# Reading a minibinder's interface with a methionine sulfoxide reductase

A tryptophan in a loop is the landmark of this site on peptide-methionine (R)-S-oxide reductase. What should a 92-residue helical minibinder set against it and its neighbours?

Target: MSYPVEKSDEEWQAVLSKEQFRVLRKQGTEAPYTGKYDKHMPSEGVYTCAGCDAPLYKASHKFKSGCGWPAYFDNIPGAVTRHTDSTLGMQRTEIVCSNCGGHLGHVFKGEGYPTPTDERHCVNSVSMKFSPEDKIVDKAQAQPAGAQTAEGSQPTESKV

Starting binder: PTPNERRLARLFERSARLVERRDEEPGNEEIDREIALTAAEIVRLFIERRPKTLIGIEMAIGSLDFAKPVLSREEIAEIEARLAAIIADYLR

Predicted complex (target, then binder):
Amino acid sequence: MSYPVEKSDEEWQAVLSKEQFRVLRKQGTEAPYTGKYDKHMPSEGVYTCAGCDAPLYKASHKFKSGCGWPAYFDNIPGAVTRHTDSTLGMQRTEIVCSNCGGHLGHVFKGEGYPTPTDERHCVNSVSMKFSPEDKIVDKAQAQPAGAQTAEGSQPTESKV
Amino acid sequence: PTPNERRLARLFERSARLVERRDEEPGNEEIDREIALTAAEIVRLFIERRPKTLIGIEMAIGSLDFAKPVLSREEIAEIEARLAAIIADYLR
Repeated sequence: MSYPVEKSDEEWQAVLSKEQFRVLRKQGTEAPYTGKYDKHMPSEGVYTCAGCDAPLYKASHKFKSGCGWPAYFDNIPGAVTRHTDSTLGMQRTEIVCSNCGGHLGHVFKGEGYPTPTDERHCVNSVSMKFSPEDKIVDKAQAQPAGAQTAEGSQPTESKV
Repeated sequence: PTPNERRLARLFERSARLVERRDEEPGNEEIDREIALTAAEIVRLFIERRPKTLIGIEMAIGSLDFAKPVLSREEIAEIEARLAAIIADYLR
């Protein structure tokens, strides 16, 4: 129910674009095949919440599903929280950022993809940002590792 | 691929190009309207195809959300009723 990062709708609107707010806070869905991470297949890096910068998915979790949205077969441990919802009589499993409650998309099971799991996290690109692992690793050699998320914290340039 | 599959592919390609233009010209109401009209055409083709896969159903639901600004309340209700029937068949 409550999340480590909590903001009013007004506070969220001040820091999110109109489309980010519609998706992250009002459970909208971006149009299929339009997201900047739909065809994005990096060899390394981390996808983070666009609202609170919490890490959500590794590049290694991403796979090609053909569904028109970014697809992940797994998540960073503890990063996403699941809720049941219903759309036009179909129960679906909504996934949200565990840190701020931002809507990410839905997870589906049993589709038979050749992945390590039997799950497809179907996630809106607009809910995420991408952080290349190479850039983080290079900066980590000069500075301490990134801060542990506790409450409402956002990754900063200082973690690199 | 069937004629409907080829038409859907072209419509999705058009939608992607329109979204790129929207990003280059934010606030352009004509581009926003073209996106919504394209989404309305997409969702109607999905309803005609009567998708039997979860991915097809997901695309229809997502396209309807983008189409709503150019649809009347009666059109939205009709489309939702037809999608609900398609979903009921899928869950059977």

Every structure and binding verdict here is a computed prediction, with nothing measured. Each round mutates the parent sequence, meaning the best design so far, and only improvements carry forward.

## Round 1

What does V19→T, in binder helix 1, do to binding?

Result: Neutral, by prediction. Threonine resembles valine in shape and rests against the same target residue, T34. Its hydroxyl brings no evident benefit.

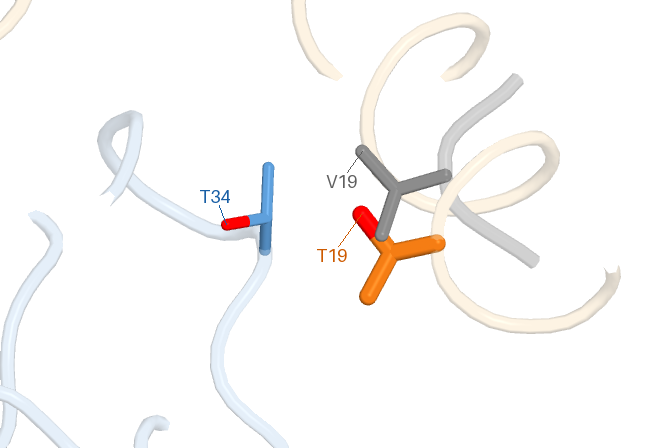
V19→T beside target T34, with the old side chain gray, the new one orange and the target blue. Dashes in these pictures mark polar contacts in a single prediction; the text follows the consensus of the predictions, so the two can differ.

## Round 2

Suppose we can afford only variants that improve binding. Does F12→W, in helix 1, qualify?

Result: It doesn't; predicted binding goes down. Both rings lie against target P32 and Y33, so the contacts leave the loss unexplained. The larger indole may fit less comfortably.

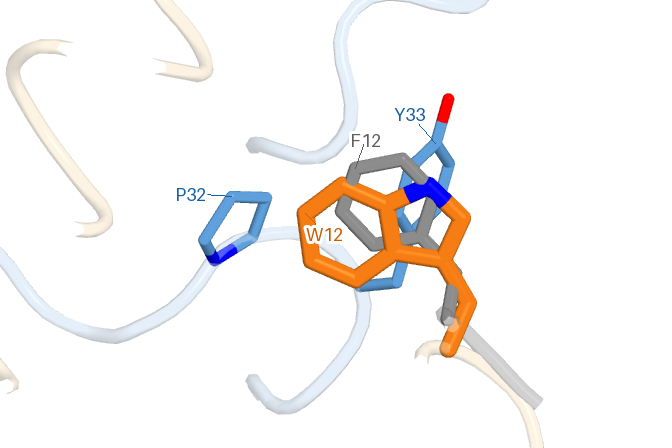
F12→W beside target P32 and Y33.

## Round 3

Could you say whether L54→H and M59→V in helix 3, with L91→I in helix 4, make a favourable combination?

Result: Neither favourable nor harmful, as modelled. Binder H54 keeps target F108 but loses M90. Binder V59 keeps target W69 and trades Y33 and C67 for P32, while position 91 stays at the fringe. Individual effects could be small or could cancel.

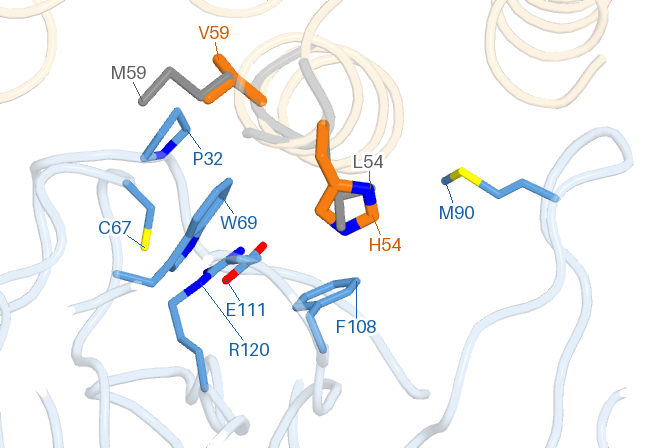
M59→V and L54→H among target residues including P32, W69, M90 and F108.

## Round 4

L83→M, in helix 4: good idea or bad?

Result: Neither, really. Predicted binding holds steady. Either hydrophobic side chain meets target L88, suggesting some freedom of shape here.

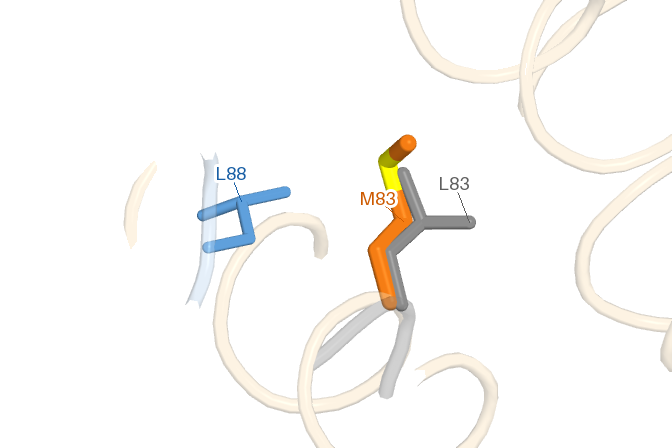
L83→M beside target L88.

## Round 5

Is a variant with F12→D, A16→T and V19→L, all in helix 1, worse than the parent sequence?

Result: Yes, it is predicted to be worse. Binder D12 retains target Y33 but loses P32. Binder T16 only grazes the target, and L19 still meets target T34. Replacing an aromatic ring with a small charged group is a plausible cause, though no mutation is isolated.

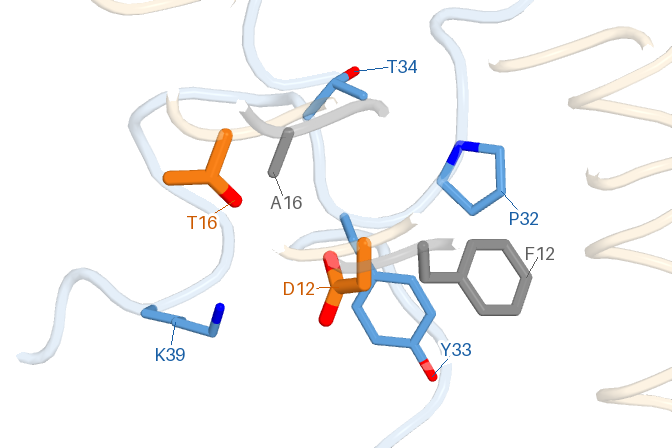
F12→D and A16→T with target P32, Y33, T34 and K39.

## Round 6

How does a variant with E58→R, S63→N and D65→P, all in helix 3, stack up against the parent sequence?

Result: Far behind it in predicted binding. The variant cannot be placed reliably, so its contacts are unknown. In the parent sequence, E58 touches target F108 and forms a salt bridge with R120, while binder S63 and D65 merely brush the surface. Charge reversal could repel target R120, and proline could disrupt the helix, but we cannot separate these effects.

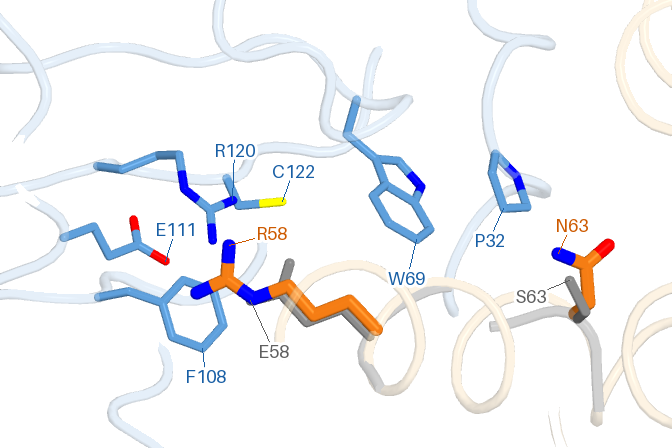
E58→R and S63→N overlaid on the parent's pose, near target P32, W69, F108 and R120.

## Round 7

What is the effect of M59→Q, in helix 3?

Result: Positive, by prediction. Methionine lies against target Y33, C67 and W69. Glutamine keeps W69, reaches P32, and forms hydrogen bonds to Y33 and the backbone of C67. Its similarly slender side chain ends in an amide, which probably satisfies polar groups that methionine only covers. Q59 joins the parent sequence.

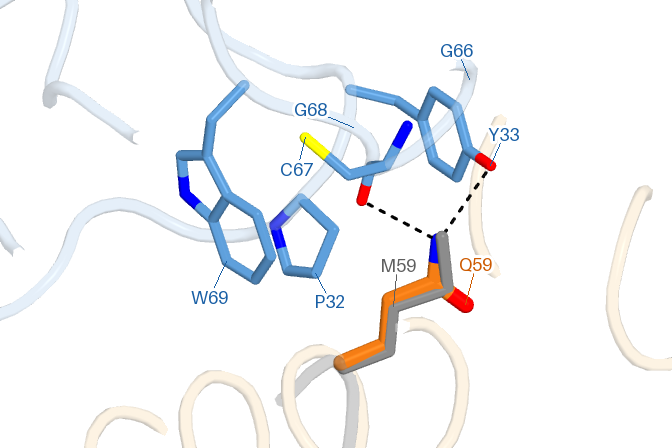
M59→Q among target residues including P32, Y33, C67 and W69.

## Round 8

If only stronger binders earn a place, does I61→G, in helix 3, qualify?

Result: It doesn't; predicted binding falls sharply, and no dependable bound arrangement emerges. Isoleucine leans on T87 in a target strand. Glycine removes that side chain and tends to destabilise helices, and either effect could matter.

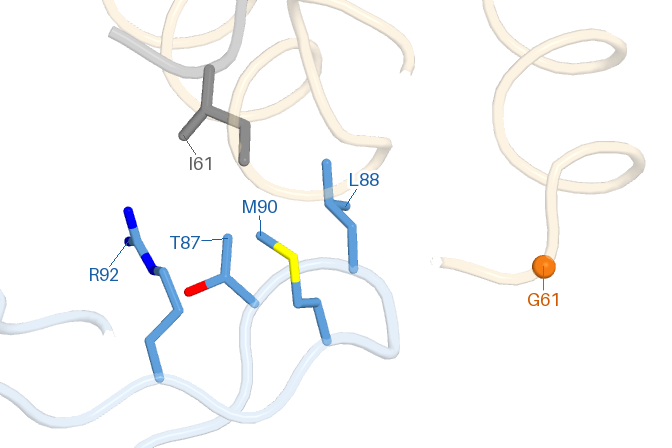
I61→G overlaid on the parent's pose, near target T87, L88, M90 and R92.

## Round 9

Would you call E58→I, in helix 3, a favourable change?

Result: Neutral, as computed. Isoleucine gives up the salt bridge to target R120, keeps F108 and adds W69. It also removes a negative charge near target E111, while binder L54 loses target M90. New packing and reduced repulsion may offset the losses.

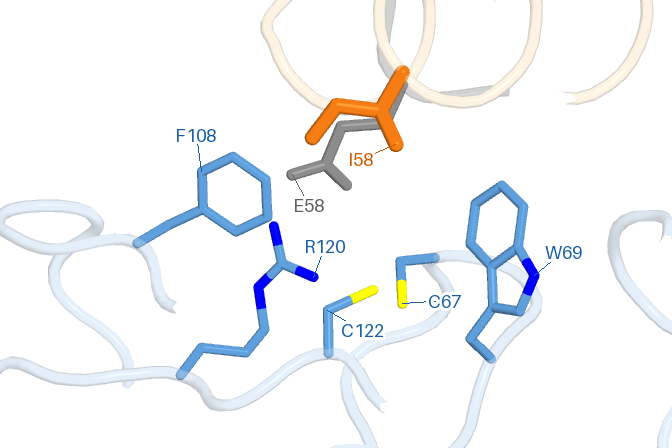
E58→I with target residues including W69, F108 and R120.

## Round 10

And I87→L, in helix 4: good idea or bad?

Result: Bad idea; predicted binding drops. Both isomers touch target L88 and M90, and binder I61 even gains contact with L88. The contacts do not account for the decline.

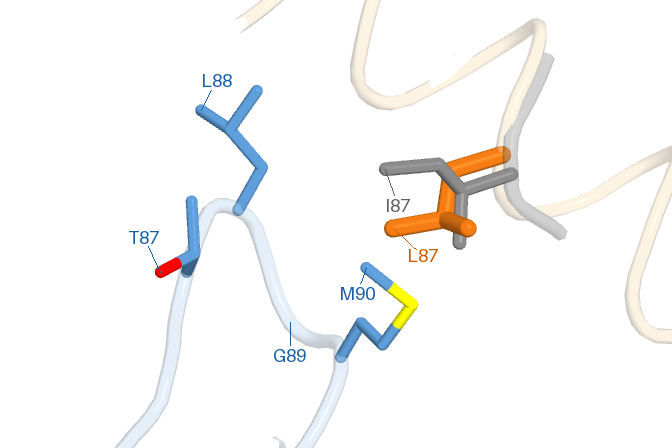
I87→L beside target T87, L88, G89 and M90.

## Round 11

Does N4→E, in helix 1, bind worse than the parent sequence?

Result: No, it is predicted to be equivalent. Neither side chain makes lasting contact with the target, which probably explains the indifference.

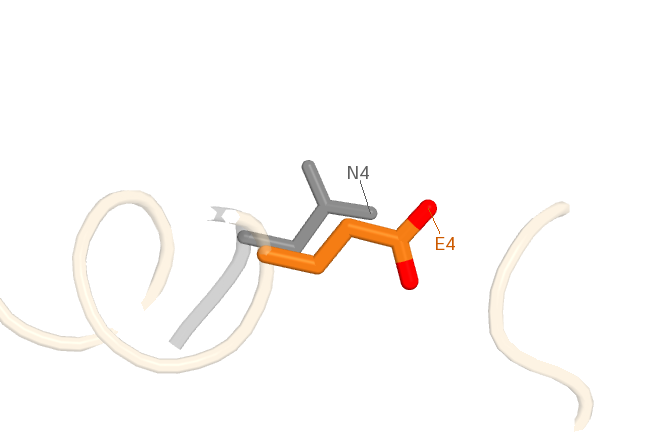
N4→E, with no target residue close enough to draw.

## Round 12

Where does Q59→Y, in helix 3, stand against the parent sequence?

Result: Behind it, by prediction. Tyrosine preserves the hydrogen bonds to target Y33 and the C67 backbone, and presses against both residues as well as P32 and W69. More contact need not mean a better fit: the rigid ring may be too bulky between these loops.

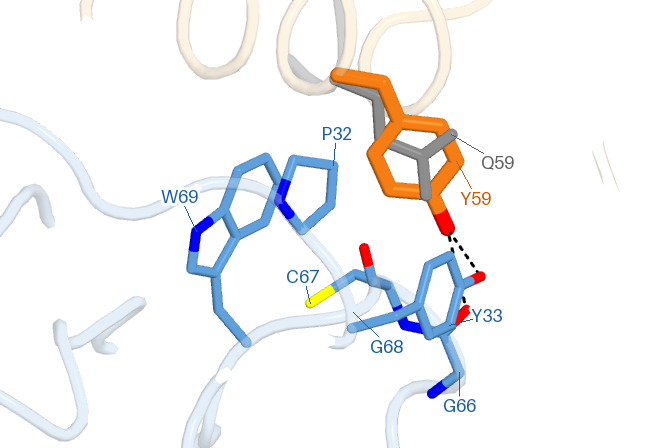
Q59→Y among target residues including P32, Y33, C67 and W69.

## Round 13

What verdict describes the effect of Q59→F?

Result: Negative, and by a large predicted margin. Phenylalanine touches target P32, Y33, C67, G68 and W69 but loses glutamine's hydrogen bonds, and binder F12 slips off target P32. Set beside tyrosine, this suggests that bulk is costly here, and bulk without a polar tip costlier still.

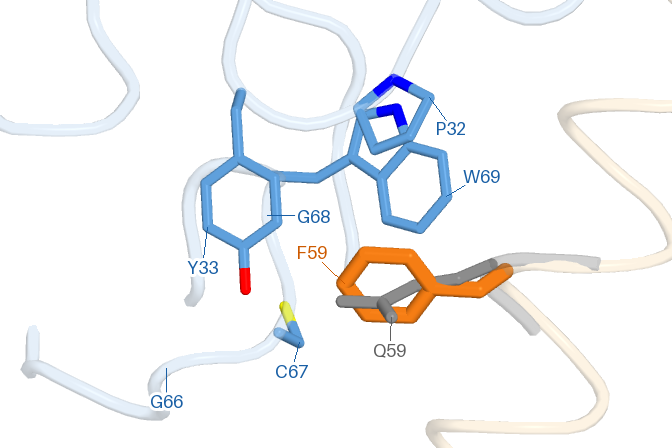
Q59→F among target residues including P32, Y33, C67, G68 and W69.

## Round 14

With a budget for improvements only, does D65→K, in helix 3, qualify?

Result: It doesn't; predicted binding is flat. In the current parent sequence, aspartate forms a salt bridge with target R22 and a hydrogen bond to the T29 backbone. Lysine loses both and sits near the like-charged target R92. The contacts would suggest a penalty, so perhaps water screens these interactions.

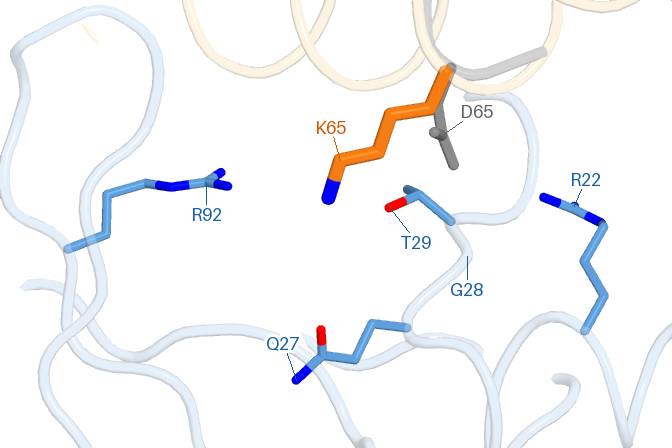
D65→K with target residues including R22, T29 and R92.

## Round 15

Could you say whether V19→Y, in helix 1, is favourable?

Result: Yes, it is predicted to be favourable. Tyrosine keeps target T34 and extends to A31, which valine, threonine and leucine do not. That reach may explain the gain, which comes even though binder D65 loses its links to target R22 and T29. Y19 joins the parent sequence.

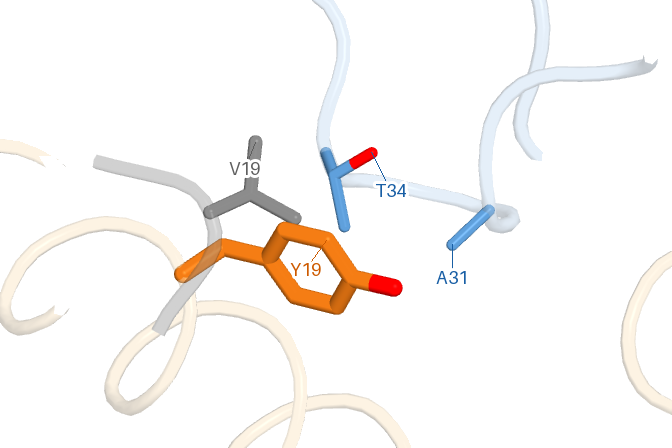
V19→Y beside target A31 and T34.

## Round 16

R49→M in helix 2, with G62→A and F66→V in helix 3: good idea or bad?

Result: Good idea; predicted affinity rises. Binder G62 only skims target P32 and W69, whereas alanine settles against T29 and W69 and generally suits a helix better. Binder V66 keeps target A31 but gives up R22, T29 and E30. Position 49 has no lasting target contact in either form.

Elsewhere, binder D65 regains its salt bridge and hydrogen bond, and A84 loses target L88. Filling a small gap while trimming a large ring may seat the helix better, but no single mutation can take the credit. All three carry forward.

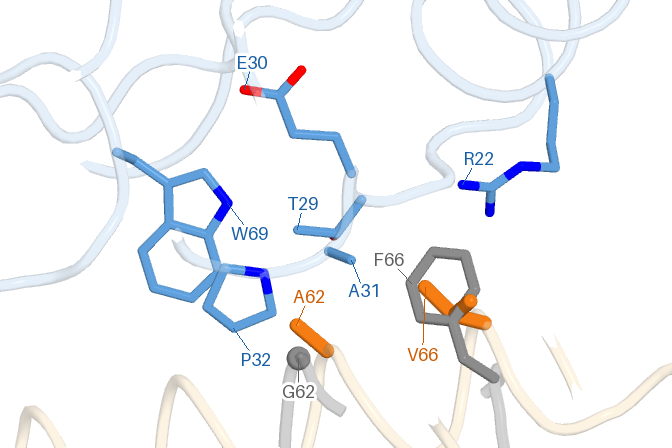
F66→V and G62→A with target R22, T29, E30, A31, P32 and W69.

## What does this target want?

The best design overall carries V19→Y, R49→M, M59→Q, G62→A and F66→V. It is predicted to bind far better than the start, with a confidently modelled interface.

Final binder: PTPNERRLARLFERSARLYERRDEEPGNEEIDREIALTAAEIVRLFIEMRPKTLIGIEQAIASLDVAKPVLSREEIAEIEARLAAIIADYLR

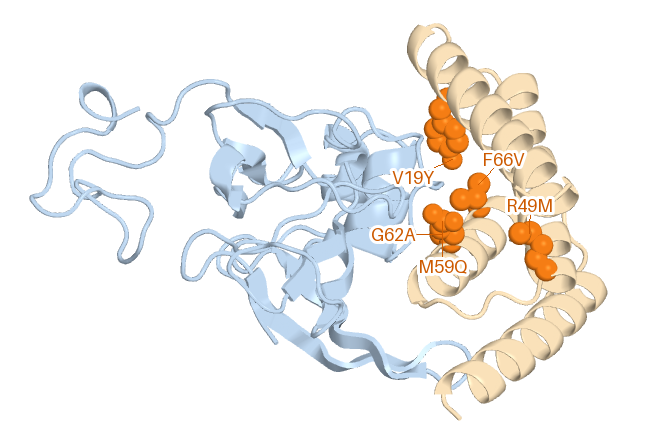
The final complex, with the target pale blue, the binder pale orange and side chains that differ from the start as orange spheres.

The predictions favour an interface centred on binder helix 3, with positions 58, 59 and 62 meeting target W69. The clearest preference is glutamine at 59, slender and able to hydrogen-bond to target Y33 and the C67 backbone. Binder I61 is worth keeping against target T87, and small hydrophobic residues at 62 and 66 are favoured as part of a set with M49. Binder L54, I55 and I57 supply further nonpolar contact. The salt bridges at 58 and 65 each appear replaceable.

On the flanks, the predictions favour phenylalanine at 12 and tyrosine at 19 along the target loop from A31 to T34. In helix 4, they prefer isoleucine at 87 against target L88 and M90, and accept leucine or methionine at 83.

They argue against aromatic rings at 59, glycine at 61, tryptophan at 12 and leucine at 87. Aspartate at 12, arginine at 58 and proline at 65 are also suspect, though each appears only alongside other mutations.